A minibinder for the bacterial toxin RelE

A lone tryptophan marks the site studied here on the addiction module toxin RelE. It sits on a strand, near a helix that mixes acidic and hydrophobic side chains. The binder has 92 residues and three helices.

Target: MDYFGFTETQRFVKRAENLLGADVVSEIQLYLCKYPDDGAVIPASSGIRKLRWSASGRGKRGGARIIYYFADIAGRILLLDIYAKNEKENLAAKDLRELKNAVDFWLGEIEKSGEIR

Starting binder: SLEEDISRFADNIAAQGREEILRRNGGKPPKLSDPKARKMIRKVFMRVPSQVLDDFLKKNGLPPDPPKTSDDESEHEAFRENLRRLKEKLSQ

Predicted structure:
């Protein structure tokens, strides 16, 4: 049972492995354990956050955007998506809707576990 | 792995956070509809995870604060090198 720490979508796992490598992902996870609300809330997203990660080990070209949700009442983080800075500036409305649905489902699973009411 | 160790410490953080929330609310579960209660809960979960993480990192020879995203790439590289060393120690 995973009460605190990271739940990850399949999309996040695939992209993070290719984009950042395990050491950078570990650093990001430790960063979010310390500063879970550092990412800015995306407008009209019901709390989905974007963390701008400028150092990726790819020299001056690279940067990443980590899309996540912090369930502050449960002390849990859902890692939703990641993309390179030069891939896109913002999420498309269709993608944001899908992420919101994933968050709603995940919060429902947490509620069933008894961690929040 | 390091990720699994972080997850186990995160589980402990949640339990400690819930205990501290009860202490701050006079031994009673807070009403989640109350904005003051929600603010207090967020403060606890922001502070307690930090303390537990700091202890875990210190015990394993790591700096207690990960570099901020605005810090130089060289600071991030140094932190990641320390993570590699920790992974090597834990794999023994």
């Amino acid at each position: 049972m995973d009460y605190f720490g990271f739940t990850e979508t399949q999309r996040f796992v695939k992209r993070a492995e290719n984009l950042l490598g395990a050491d950078v992902v570990s650093e990001i996870q430790l960063y979010l354990c310390k500063y879970p609300d550092d990412g800015a809330v995306i407008p009209a997203s019901s709390g989905i956050r974007k963390l701008r990660w400028s150092a990726s080990g790819r020299g001056k070209r690279g940067g990443a955007r980590i899309i996540y949700y912090f369930a502050d009442i449960a002390g849990r983080i859902l890692l939703l998506d990641i993309y390179a800075k030069n891939e896109k500036e913002n999420l498309a409305a269709k993608d944001l809707r899908e992420l919101k649905n994933a968050v709603d489902f995940w919060l429902g699973e947490i509620e069933k576990s008894g961690e929040i009411r | 792995s390091l990720e699994e160790d972080i997850s186990r410490f995160a589980d402990n953080i949640a339990a400690q956070g819930r205990e501290e929330i009860l202490r701050r609310n006079g031994g009673k579960p807070p009403k989640l509809s109350d904005p003051k209660a929600r603010k207090m809960i967020r403060k606890v979960f922001m502070r307690v995870p930090s303390q537990v993480l700091d202890d875990f990192l210190k015990k394993n020879g790591l700096p207690p604060d990960p570099p901020k995203t605005s810090d130089d790439e060289s600071e991030h590289e140094a932190f990641r090198e320390n993570l590699r060393r920790l992974k090597e120690k834990l794999s023994q």

All structures and effects described here are computed from models of the interface, and none is measured. Each trial mutates the working design, the best binder so far, and is compared with it. Mutations are always in the binder, and residues of RelE are labeled as the target's.

1. R38V+K68F+T69Y is predicted to be severely damaging. Originally, R38 in helix 2 rests on target I73. In the following loop, K68 grazes target Y31 and Y35, and T69 lies against target Y31 and W53. Two aromatic rings might crowd this loop, but the variant has no reliable pose in which to check.

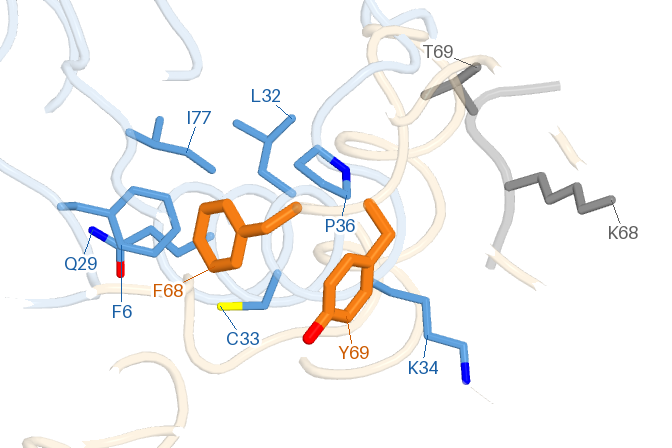
T69Y and K68F, with the variant laid onto the earlier pose near target C33, K34 and P36; old side chains are gray, new ones orange and target residues blue. The close-ups each come from a single predicted structure, whose polar contacts are dashed; the description keeps to bonds found in a majority of the models.

2. P49F+N60H is predicted to impair binding greatly. Both positions are in helix 2, where P49 only brushes target F4 and C33 and N60 has no steady partner. The model cannot place this variant confidently, so the contacts offer no explanation.

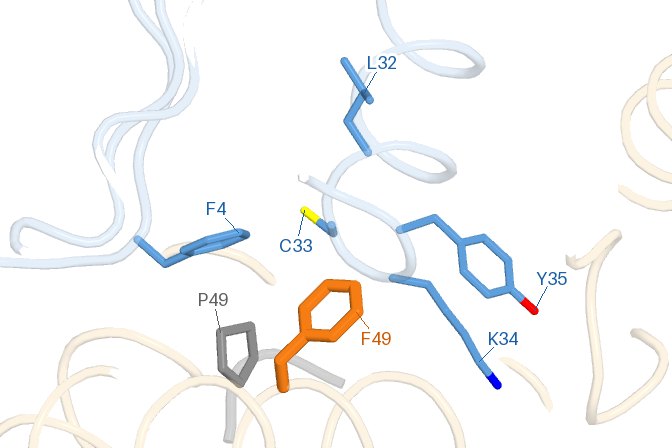
P49F beside target F4, C33 and K34.

3. P49F+T69P+K89R is predicted to improve binding, and becomes the working design. Where proline made little contact, F49 settles against target C33, F70 and G75, a surface suited to a large nonpolar ring. P69 keeps threonine's contacts with target Y31 and W53, adds target L51, and hydrogen-bonds through its backbone to target S54, perhaps because proline stiffens the loop. Position 89 in helix 3 stays out of contact. P49F also appears in trial 2, so its companions evidently matter.

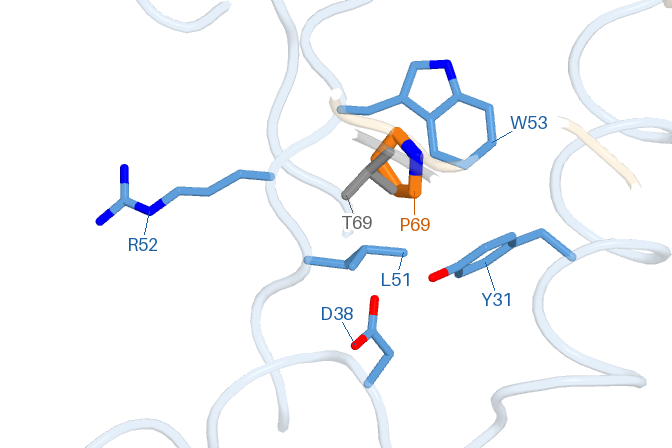
T69P among target Y31, L51 and W53.

4. F49L+P66F is predicted to be very damaging, and yields no dependable pose. It removes the ring lying on target C33, F70 and G75, and enlarges a loop residue that rests on target Y31. Leucine may underfill the first site, or phenylalanine may crowd the second.

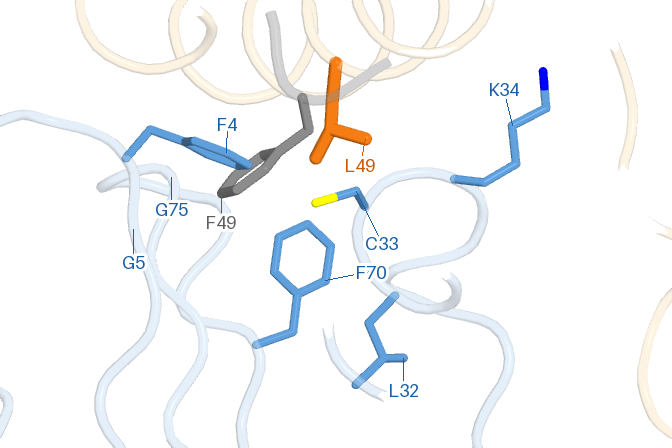
F49L near target C33, F70 and G75.

5. K68Q+R80K is predicted to impair binding sharply. K68 only skims target Y31, whereas R80 in helix 3 lies against target D23 and forms a salt bridge with target E27. Lysine keeps the charge but lacks arginine's broad hydrogen-bonding group. That may matter, though the variant's pose is too uncertain to tell.

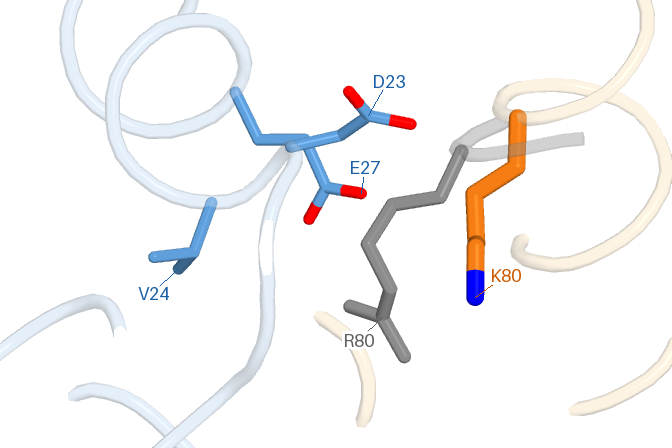
R80K near target D23, V24 and E27.

6. D11E+E77F+R80S is predicted to be damaging, again without a trustworthy pose. D11 in helix 1 lies against target Y3 and F4 and hydrogen-bonds to the latter's backbone, an arrangement a longer side chain could upset. E77 in helix 3 has no steady contact, and serine cannot reproduce R80's salt bridge to target E27.

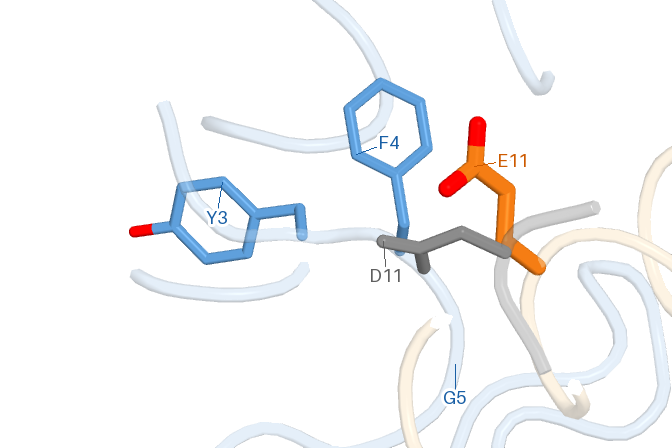
D11E beside target Y3, F4 and G5.

7. E3M+A14V+P66I+D72S is predicted to be advantageous, and all four mutations are kept. In helix 1, M3 trades glutamate's hydrogen bond to target S26 for packing on target F6, while staying against target Q29. I66 extends the loop's contact from target Y31 to target L30 and K34. V14 loses alanine's contact with target F4, and loop position 72 remains free. Added nonpolar packing is a plausible cause, but no mutation is isolated.

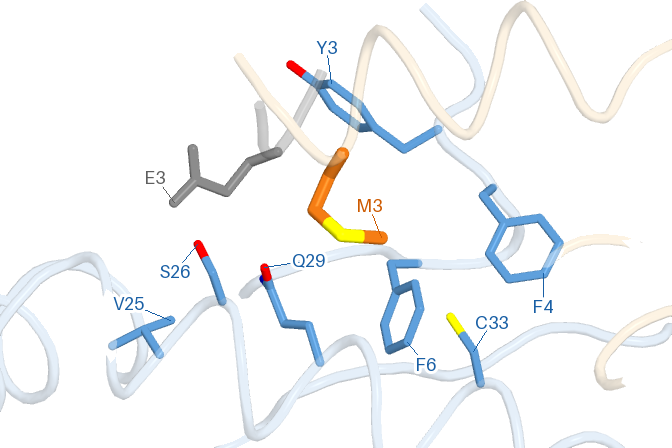
E3M near target F6, S26 and Q29.

8. E4I+R42M+R84Q is predicted to impair binding severely. R42 in helix 2 forms salt bridges with target D37 and D72, while methionine only packs on target F70 and D72. In helix 3, Q84 gives up arginine's salt bridge to target D23. Position 4 in helix 1 touches nothing steadily in either form, so lost charge pairing is the likeliest explanation.

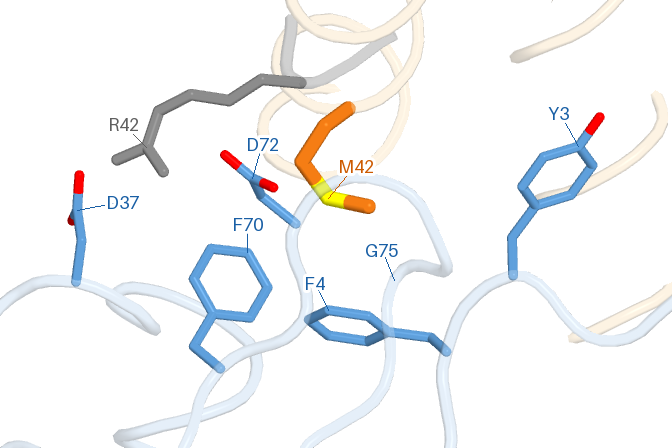
R42M near target D37, F70 and D72.

9. P69N+R80Y+R84P+K87S is predicted to be highly damaging. The pose shifts, and N69 finds hydrogen bonds to target Y31, R52 and S54 but leaves target W53. Y80 packs on target E27 and W53 without arginine's salt bridge. P84 and S87 abandon the salt bridges to target D23, and proline may also distort helix 3. The new contacts apparently cannot make up for these losses.

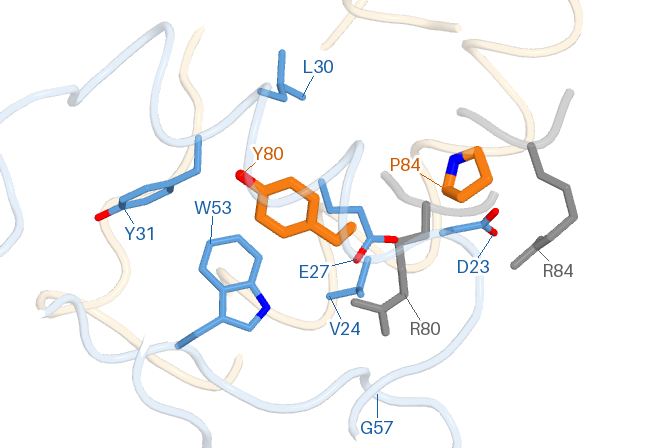
R80Y and R84P near target D23, E27 and W53.

10. R84D+K87N is predicted to impair binding. D84 puts a negative charge beside target D23, where arginine supplied a positive one. N87 loses lysine's salt bridge to the same aspartate and its hydrogen bond to target S26. Although R80 picks up a bridge to target D23, this acidic patch seems to favor more positive charge than remains.

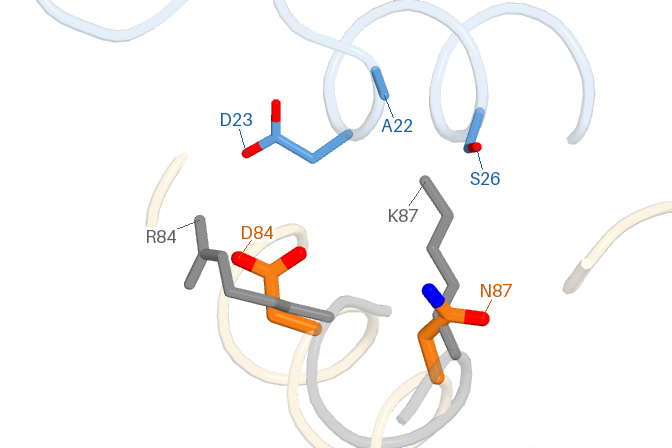
R84D and K87N near target D23 and S26.

11. S7Q+I21V+N82S is predicted to be strongly damaging. S7 in helix 1 hydrogen-bonds to the backbone of target Y3, whereas the longer glutamine merely grazes target Y3, F4 and F6. Positions 21 in helix 1 and 82 in helix 3 have no steady contacts before or after. Helix 2 also loses packing on target F4, L30 and F70, suggesting that the disturbance spreads.

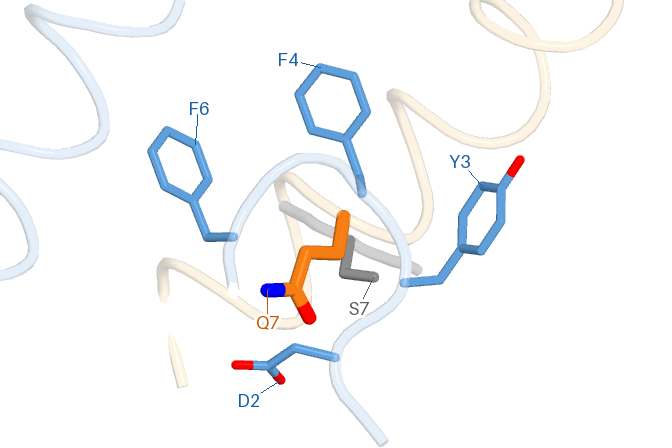
S7Q beside target Y3, F4 and F6.

12. L32S+L53I is predicted to improve binding, and the pair is carried forward. In the first loop, position 32 exchanges packing on target I73 for a backbone hydrogen bond with target R117. Nearby, P29 also bonds to target R117, and R18 gains a salt bridge with target E115. I53 in helix 2 keeps leucine's contacts with target C33 and K34 but drops target L30. The new hold on the target's C-terminal tail may contribute to the gain.

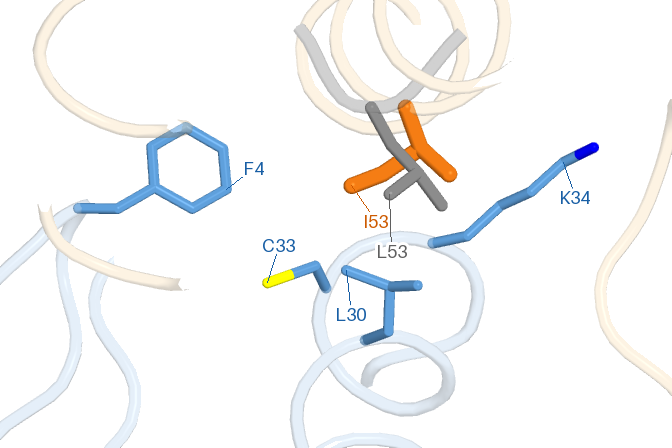
L53I beside target L30, C33 and K34.

13. V14L+K31N+S32A+L83I is predicted to be damaging. L14 reaches target F4 better than valine does, but the first loop loosens. K31 had packed on target R117, despite their like charges, and S32 had bonded to its backbone; N31 and A32 only brush it. In helix 3, I83 keeps target E27 and L30 but loses target S26. P69 also loses a hydrogen bond to target S54, so several small losses may add up.

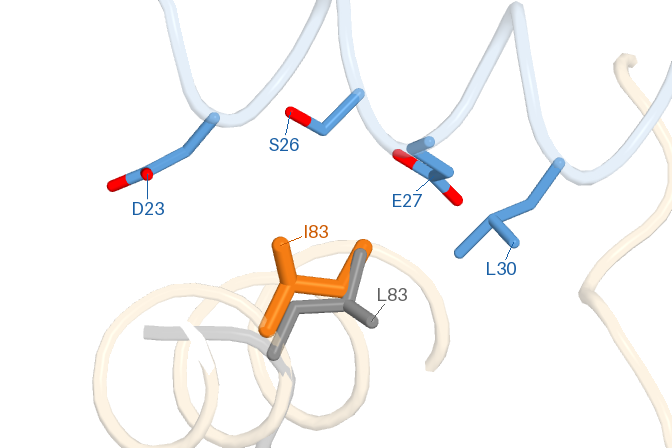
L83I near target S26, E27 and L30.

14. M3F+R38L+E73D+R80A is predicted to impair binding heavily. F3 moves off target Y3 and F4 and onto target L30 and C33. L38 retains target I73 but loses arginine's salt bridge to target D72. In helix 3, the shorter D73 no longer reaches target A55 or G57, and A80 gives up the salt bridge to target E27. Every replacement of R80 has accompanied a setback, although always alongside other mutations.

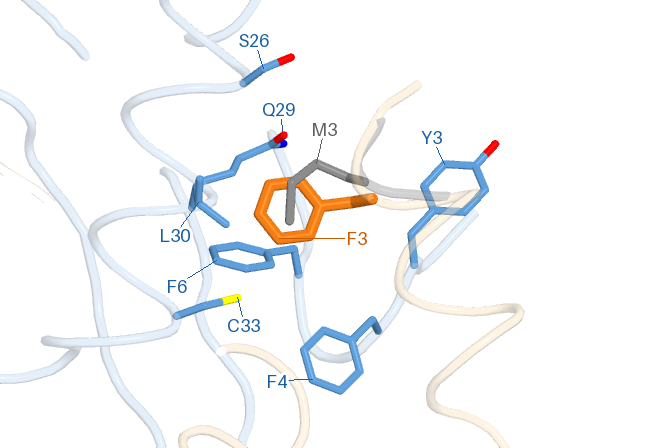
M3F among target F6, Q29, L30 and C33.

15. K31Q+F45D+H76R is predicted to be very damaging. Q31 retains only slight contact with target R117. In helix 2, F45 covers target A74 and G75, whereas aspartate leaves them to bond with target Y3. In helix 3, R76 turns histidine's hydrogen bond to target E27 into a salt bridge but loses its packing on target W53 and A55. The new polar contacts appear to be poor substitutes for the two rings.

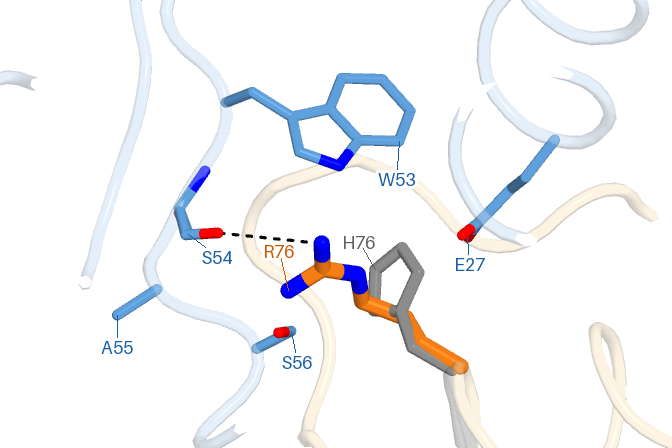
H76R near target E27, W53 and A55.

16. F9L+S74E is predicted to be advantageous, and gives the next working design. L9 in helix 1 just brushes target L30, where phenylalanine had no steady contact, and loop-side position 74 in helix 3 stays free. Elsewhere, L2 and I6 gain target S26 and I6 gains target Q29, while M3 loses its packing. Helix 1 may sit better, but the mutated residues' own contacts explain little.

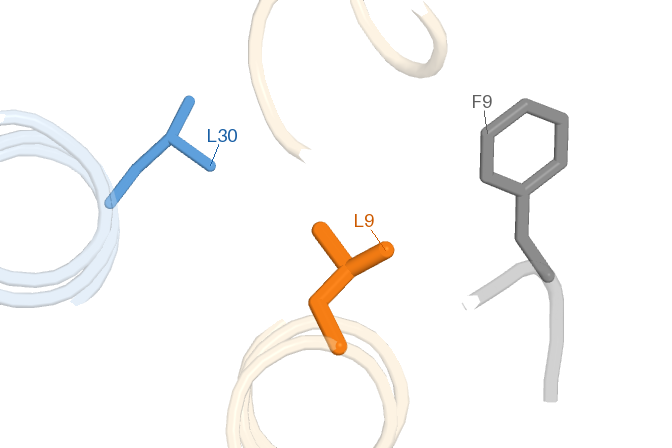
F9L near target L30, with the old binder laid onto the new pose.

17. S7Q+M46L+I53L is predicted to impair binding. Position 7 makes only glancing contact in either form. In helix 2, L46 keeps methionine's contacts with target P36 and F70 but loses target D37, while L53 regains target L30. R18 also loses hydrogen bonds to the backbone of target G114 and E115, so a weaker hold on the tail may contribute.

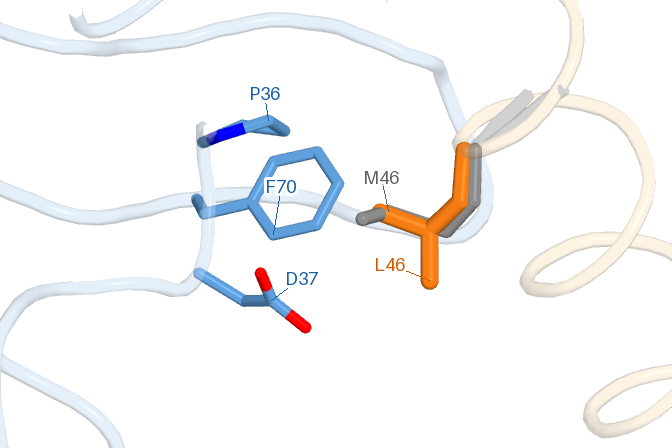
M46L beside target P36, D37 and F70.

18. I53L+S70G is predicted to be severely damaging. L53 packs on target C33 and K34 as isoleucine does, and loop position 70 grazes target S54 in both forms. These local contacts do not explain the drop. Glycine may loosen the loop, and helix 1 loses contacts with target Y3 and Q29. Both returns to leucine fare worse, hinting at a preference for isoleucine without isolating it.

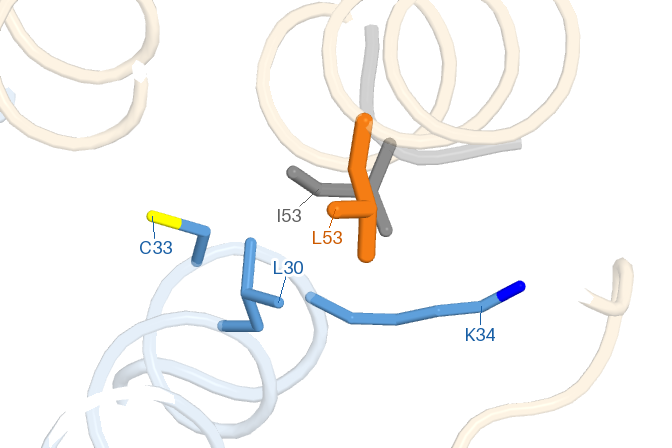
I53L near target L30, C33 and K34.

The best design overall comes from trial 16. It carries E3M+F9L+A14V+L32S+P49F+L53I+P66I+T69P+D72S+S74E+K89R, has a confidently modelled interface, and is predicted to bind far better than the starting binder.

Final binder: SLMEDISRLADNIVAQGREEILRRNGGKPPKSSDPKARKMIRKVFMRVFSQVIDDFLKKNGLPPDIPKPSDSEEEHEAFRENLRRLKERLSQ

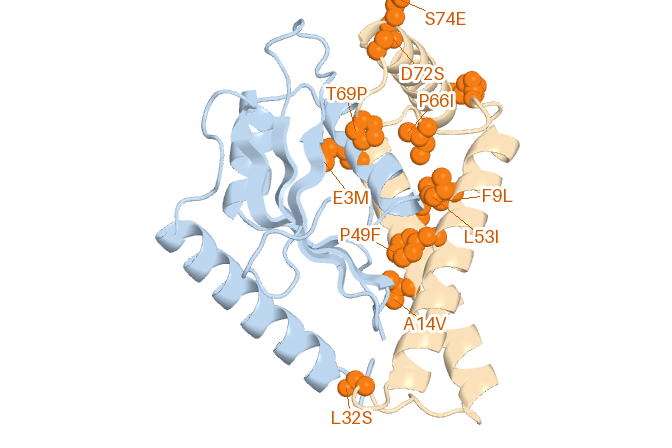
The final complex, with the target pale blue, the binder pale orange and side chains that differ from the start shown as orange spheres.

What does RelE want from a binder? Because every trial combines mutations, these preferences are inferences. The predictions favor a nonpolar face on helix 2, with aromatic F45 and F49 and flexible M46 covering target C33, P36, F70, A74 and G75, and branched I53 against target C33 and K34. In the following loop, they favor compact I66 and P69 against target L30, Y31 and W53, with the ring of H76 also meeting the tryptophan.

Around this packing, the predictions favor arginines facing the target's acids: R42 for target D37 and D72, R80 for target E27, and R84 for target D23. The binder's D54 and D65 pair with target K34 throughout the start and final comparison, though neither is mutated. Helix 1 rests I6 on the target's helix, while R18, P29 and a small polar S32 hold the target's tail.

The predictions disfavor removing those arginines, placing an acid beside target D23, trading the packed rings for charged side chains, lengthening S7 to glutamine, and putting bulky aromatics into the loop at positions 66 to 69.